User: Which surface of the DUF2935 domain-containing protein from a Clostridiaceae bacterium does this minibinder cover?

Target: MQYFYGDKMLLRALDETEFWKLQEAEHTIVIRQIVPDLEDEYVNQLQNYEQTFSQTRAAAARYMEAALMSGVQPGSQLERQIMQFLNICVRQSRDFIAFLNMISVQSAAVRDNPVAVTVVDHIRRESEYYVEIITAVMQFEQRA

Starting binder: KKYTIDDLLEALDDPDLKEEIVDEYRENGKVPLPDDIEDDEGIVEALIGLLIQILKARRRRFR

Model: It covers a mostly helical face, with the target's Phe19 and Trp20 near acidic Asp15 and Glu16, a hydrophobic stretch including Ile34, Val115 and Val119, and polar His122, Arg125 and Glu126. The binder meets it with its first and fourth helices. All structures and binding effects here are model predictions, not experimental findings.

User: I'm curious whether Lys30Asp + Ala46Val + Ile54Lys + Ala57Glu leaves the target bound more firmly than the starting design does.

Model: No, less firmly, the model predicts, and it finds no reliable pose. Binder Ile54 originally rests on target His122, and Ala57 on target Phe19 and Trp20. Charges may fit poorly there, though no single mutation can be blamed.

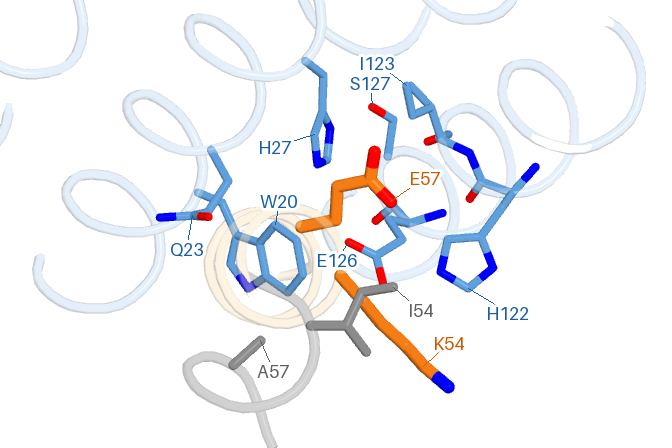
Ala57Glu and Ile54Lys overlaid on the earlier pose near target Trp20 and His122, with old side chains gray, new ones orange and target residues blue. In every panel, a dashed line is a polar contact in that particular model; a bond that most other predictions lack is treated as absent in the text.

User: Where does Pro34Ser + Glu45Gln + Gly49Asp stand relative to the starting design?

Model: Behind it in predicted binding, with an uncertain pose. None of the original residues steadily touches the target, so contacts don't explain this.

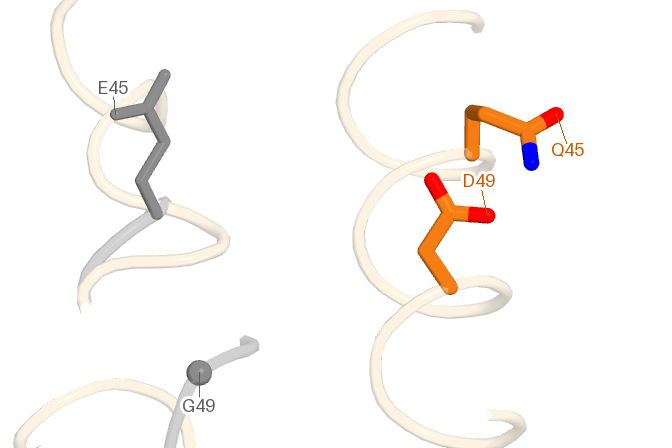
Glu45Gln and Gly49Asp overlaid on the earlier pose, with no target residue close enough to draw.

User: Tell me if Leu9Met + Ile43Val + Leu47Pro compromises binding.

Model: Yes, severely, in the prediction, and no dependable pose emerges. Binder Leu9 normally sits against target Val115 and Thr118, and Ile43 against target Ile34. Proline at 47 may also distort the fourth helix, since it lacks a backbone hydrogen-bond donor.

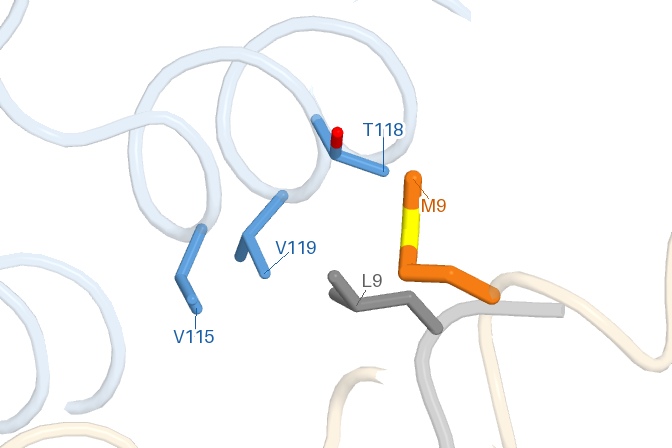
Leu9Met overlaid on the earlier pose beside target Val115, Thr118 and Val119.

User: Is the effect of Leu12Glu + Ile54Tyr + Arg61Met on affinity positive, negative or null?

Model: Strongly negative, as computed, with the placement unresolved. Binder Leu12 and Ile54 both lie against target His122, and Arg61 against target Tyr129. Putting a charge and a bulky ring around that histidine could spoil the fit.

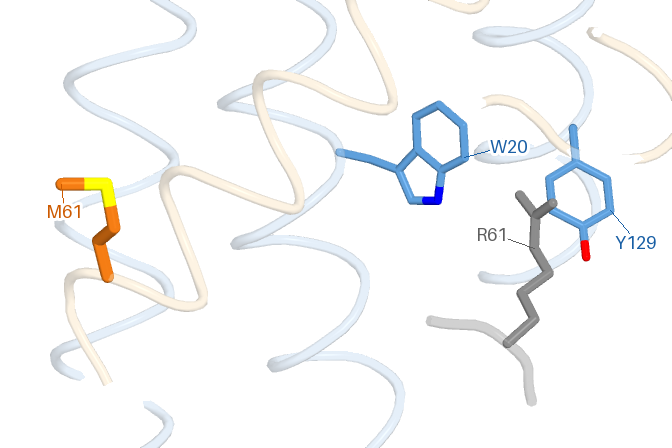
Arg61Met overlaid on the earlier pose near target Trp20 and Tyr129.

User: Does Leu12His + Leu50Trp + Arg61Trp improve recognition of the target?

Model: No, predicted recognition worsens greatly, and the pose is unreliable. Binder Leu50 only grazes target His27, Val30 and Val119, but that need not mean tryptophan has room. The original contacts of binder Leu12 and Arg61 are also at stake.

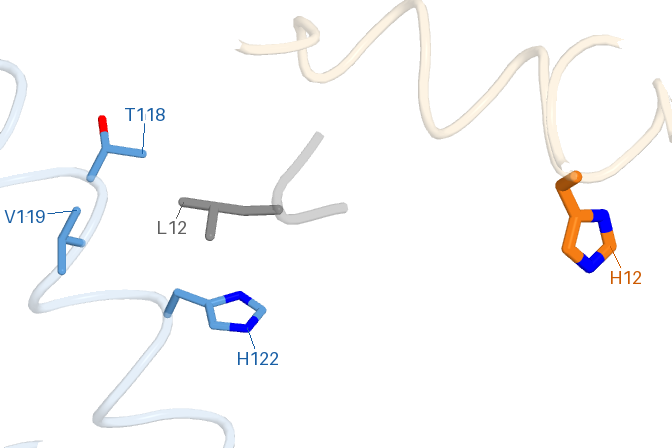
Leu12His overlaid on the earlier pose beside target Thr118, Val119 and His122.

User: Is the target held more firmly with Asp23Glu + Leu50Ala + Leu55Val?

Model: No, less firmly in the model, which cannot place this mutant with confidence. Of these binder residues, only Leu50 reaches the target, and alanine may be too short to keep that light hydrophobic contact.

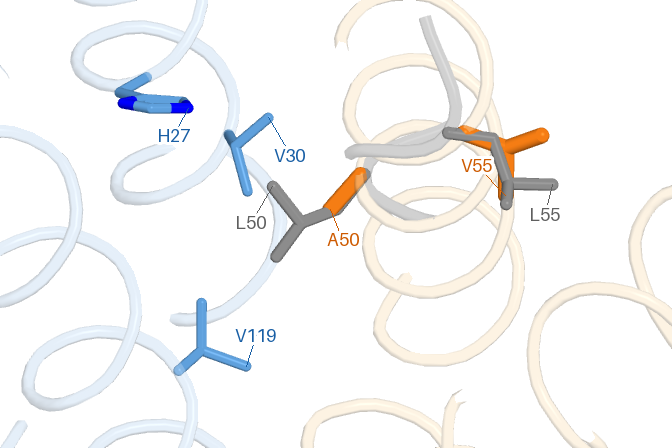
Leu50Ala and Leu55Val overlaid on the earlier pose, with target His27, Val30 and Val119.

User: Where would you place Leu9Phe + Leu12Met + Ala46Pro + Ala57Phe?

Model: Far behind the starting design in predicted binding, without a settled pose. Binder Ala46 lies against target Gln33 and Ile34, where proline could kink the helix. Phenylalanine at 57 may crowd the target rings that alanine fits against.

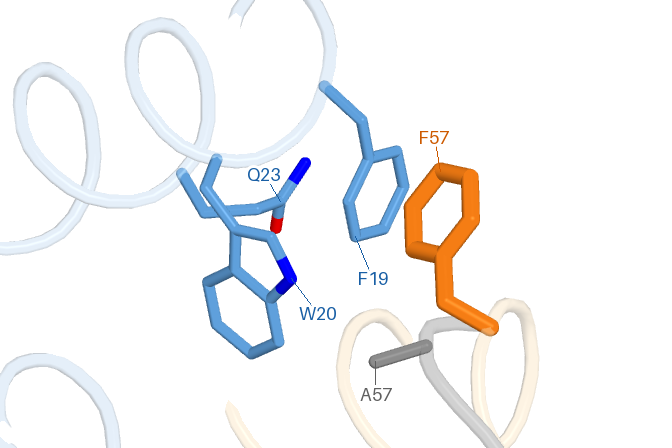
Ala57Phe overlaid on the earlier pose near target Phe19, Trp20 and Gln23.

User: Does Leu12Ala + Leu50Phe + Arg60Glu + Arg63Gln compromise binding?

Model: Yes, predicted binding suffers, and the pose is uncertain. Binder Arg60 forms salt bridges with target Asp15 and Glu16, which would probably repel glutamate. Removing binder Arg63's positive charge near target Arg12 does not rescue the combination.

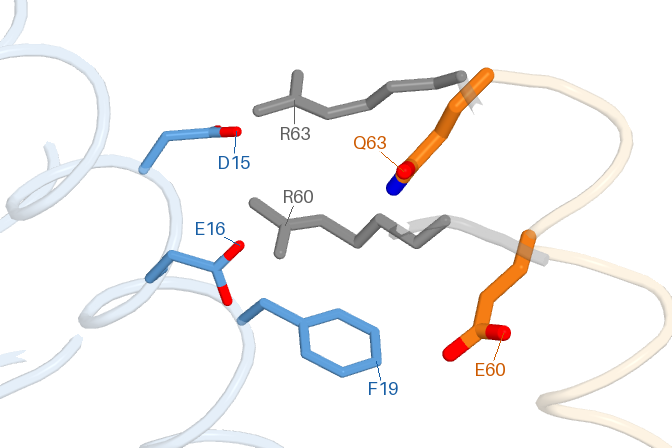
Arg60Glu and Arg63Gln overlaid on the earlier pose, with target Asp15, Glu16 and Phe19.

User: What effect does Ile37Ala + Glu45Gln + Ile54Ser have on affinity?

Model: A large positive one is predicted, making this the best design so far, and all three mutations carry forward. Binder positions 37 and 45 make no steady contact before or after. Where Ile54 pressed on target His122, serine just brushes it and Glu126, while binder Leu50 now packs against target Val119 and His122. The smaller residue may let the helix settle closer, though its effect isn't isolated.

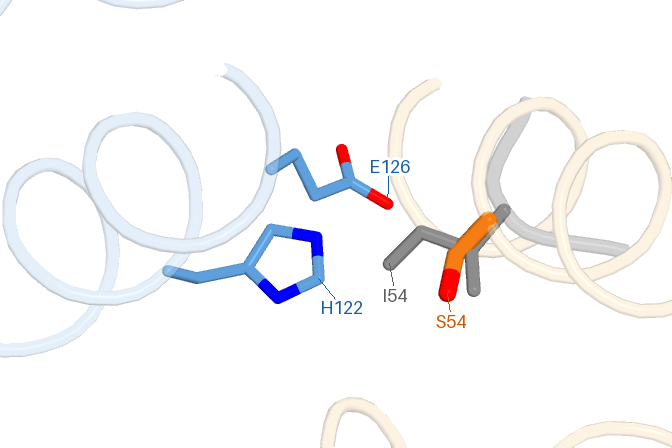
Ile54Ser beside target His122 and Glu126.

User: Does recognition improve with Leu9Val + Leu12Glu + Ser54Ala + Arg63Lys?

Model: No, it is predicted to fall far below the best design so far, with no trustworthy pose. Both binder leucines provide hydrophobic contact along the target helix bearing Val115, Thr118 and His122. Shortening one and charging the other plausibly undermines it.

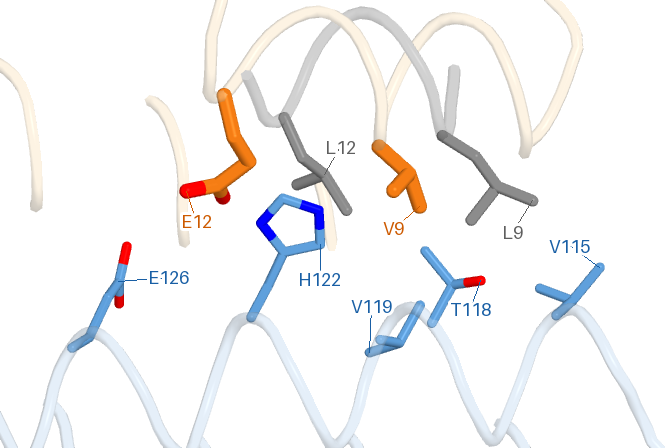
Leu9Val and Leu12Glu near target Val115, Thr118 and His122.

User: I'm curious whether Leu9Val + Asp13Glu + Ser54Glu + Arg63His gives a firmer hold.

Model: No, a much weaker one is predicted. Binder Val9 keeps leucine's contacts, Glu13 keeps the salt bridge to target Arg125, and both new glutamates hydrogen-bond to target His122. However, binder Glu54 sits near negatively charged target Glu126, and binder Leu50 loses its packing on target Val119 and His122. Those costs may outweigh the new bonds.

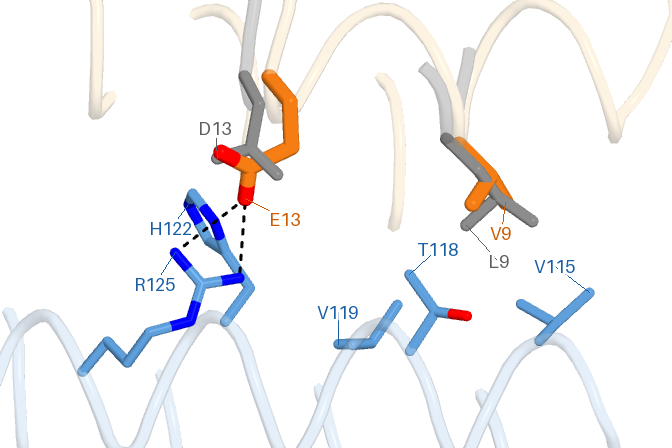
Leu9Val and Asp13Glu near target Val115, His122 and Arg125.

User: Where does Arg26Glu + Asp35Glu + Gly49Asp + Arg58Tyr stand against the best design so far?

Model: Ahead in predicted binding, so all four mutations are kept. Only Asp49 reaches the target, skimming Gln33 where glycine made no steady contact. Binder Leu50 gains packing on target Val30, while binder Gln53 loses its hydrogen bond to target His27. The benefit may be indirect, as the contacts don't clearly explain it.

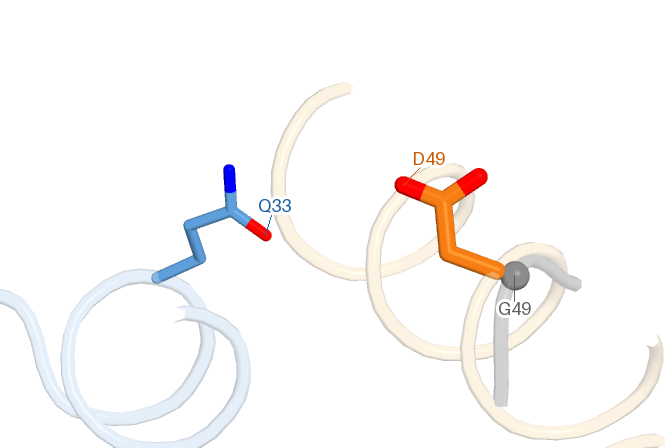
Gly49Asp beside target Gln33.

User: Tell me if Glu35Asp + Ala37Ile + Gln53His + Ser54Val compromises binding.

Model: Yes, heavily, according to the model. Binder positions 35 and 37 remain without steady contact, and His53 keeps glutamine's hydrogen bond to target Glu26. Binder Val54 packs on target His122, while Leu50 loses that contact. This echoes isoleucine and glutamate at 54, suggesting that larger side chains there keep Leu50 away.

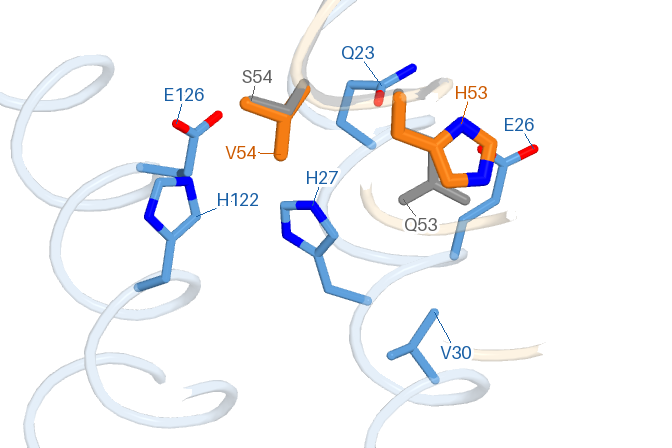
Gln53His and Ser54Val near target Glu26, His122 and Glu126.

User: Is the effect of Thr4Ser + Lys18Met + Pro34Ser + Arg60Trp positive, negative or null?

Model: Positive for predicted affinity, and this becomes the best design so far. Only position 60 touches the target. Arginine's salt bridges give way to tryptophan lying across target Asp15, Glu16, Phe19 and Trp20, with a hydrogen bond to Glu16. Binder Ser54 also gains a hydrogen bond to target His122, though binder Ile43, Gln53 and Lys56 lose interactions. The broad ring plausibly suits this partly aromatic patch, but the credit belongs to the set.

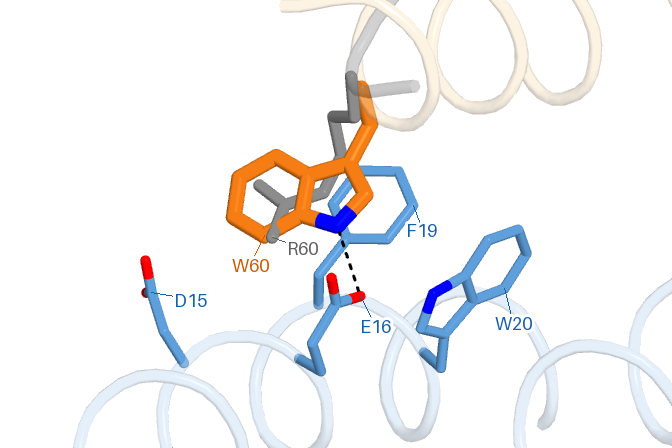
Arg60Trp against target Asp15, Glu16, Phe19 and Trp20.

User: Does Ala46Arg + Gln53Arg + Arg61Trp confer better recognition?

Model: No, predicted recognition is much worse. Binder Arg46 keeps alanine's partners, and Arg53 adds a salt bridge to target Glu26. Binder Trp61 retains target Tyr129 but loses arginine's contact with target Trp20. That loss, or a bulky charge beside target Ile34, might be responsible.

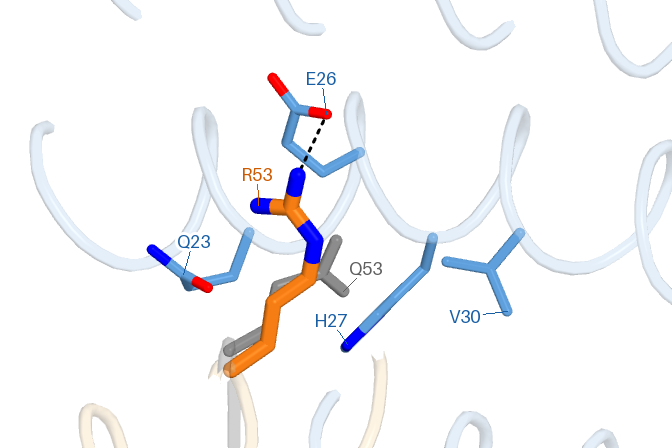
Gln53Arg near target Gln23, Glu26, His27 and Val30.

User: Does Gln53Asp + Ala57Thr + Arg63Tyr leave the target bound more firmly?

Model: No, far less firmly, as modelled. Binder Asp53 replaces packing on target Glu26 with a likely repulsion. Binder Thr57 trades target Phe19 for Glu126, and binder Trp60 loses target Trp20. Tyrosine at 63 gives up arginine's hydrogen bond to target Tyr5 and salt bridge to Glu16. Any of these could contribute.

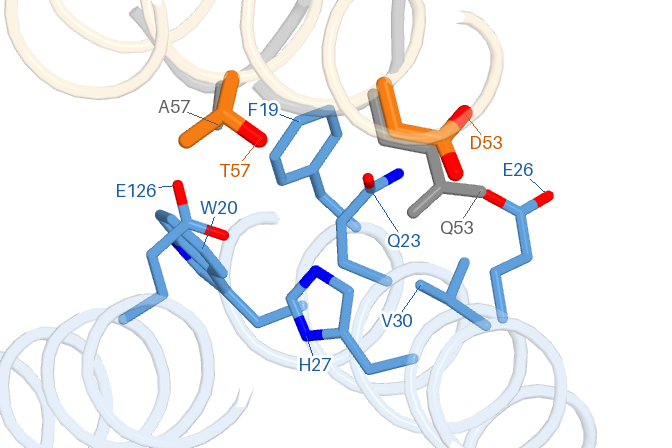
Ala57Thr and Gln53Asp near target Phe19, Trp20, Glu26 and Glu126.

User: Where does Ile43Thr + Ala57Glu + Trp60Arg stand?

Model: Behind the best design so far in predicted binding. Binder position 43 stays in marginal contact. Glu57 keeps alanine's aromatic partners but brings a negative charge near target Glu126. Binder Arg60 restores the salt bridges and gives up target Trp20. This is consistent with a preference for tryptophan, without proving it.

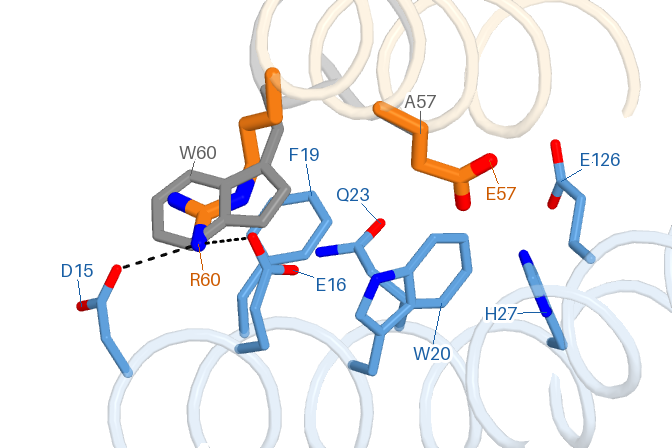
Ala57Glu and Trp60Arg near target Asp15, Glu16, Trp20 and Glu126.

User: Does Asp13Glu + Leu47Phe + Ala57Trp + Trp60Leu compromise binding?

Model: Yes, the predicted loss is large, and the pose is unresolved. Binder Leu47 fits against target Ile34 and Val115, and Ala57 against target Phe19 and Trp20, so rings may overcrowd both sites. Leucine at 60 also cannot make tryptophan's hydrogen bond.

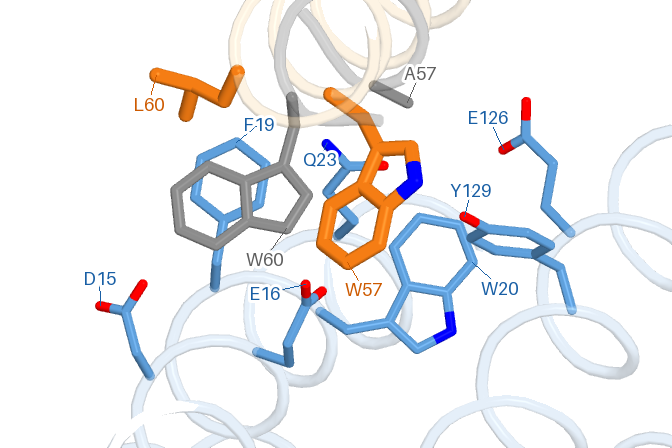
Ala57Trp and Trp60Leu near target Glu16, Phe19 and Trp20.

User: Which design comes out best, and what does this target want?

Model: The best is the mutant that introduces Thr4Ser + Lys18Met + Pro34Ser + Arg60Trp, on top of Ile37Ala + Glu45Gln + Ile54Ser and Arg26Glu + Asp35Glu + Gly49Asp + Arg58Tyr. Its predicted binding is far better than the start's, and its interface is confidently modelled.

Final binder: KKYSIDDLLEALDDPDLMEEIVDEYEENGKVPLSEDAEDDEGIVQALIDLLIQSLKAYRWRFR

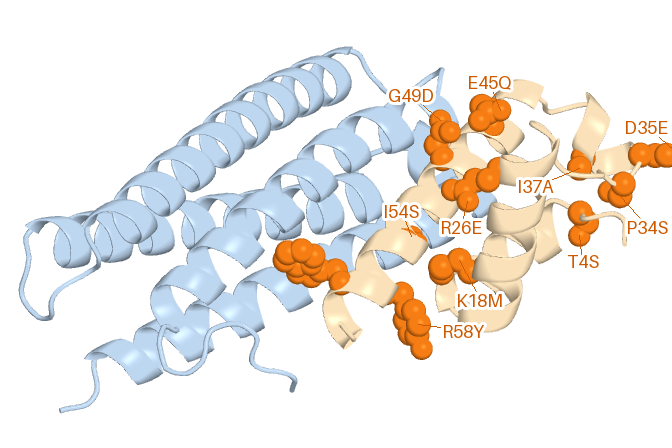
The whole final complex, with the target pale blue, the binder pale orange and side chains that differ from the start as orange spheres.

It contains Pro34Ser, Glu45Gln and Gly49Asp, which together fare worse on the starting design, so context matters and preferences at single positions remain inferences.

The predictions favor binder leucines at 9, 12, 47 and 50, covering target Val30, Ile34, Val115, Thr118, Val119 and His122. They favor small residues at close approaches: alanine at 46 and 57, and serine at 54, which hydrogen-bonds to target His122 and seems to leave room for Leu50. Tryptophan at 60 covers the target's Phe19 and Trp20 patch, with binder Arg61 against target Trp20 and Tyr129. Binder Asp13 pairs with target Arg125, Arg63 pairs with target Glu16, and neutral Gln53 rests on target Glu26.

They disfavor combinations that put proline in the fourth helix, add bulk at binder positions 46, 50, 54 or 57, or place acids at 53, 54 or 57 near target Glu26 and Glu126. An extra salt bridge or hydrogen bond is no guarantee of better predicted binding when nearby packing is lost.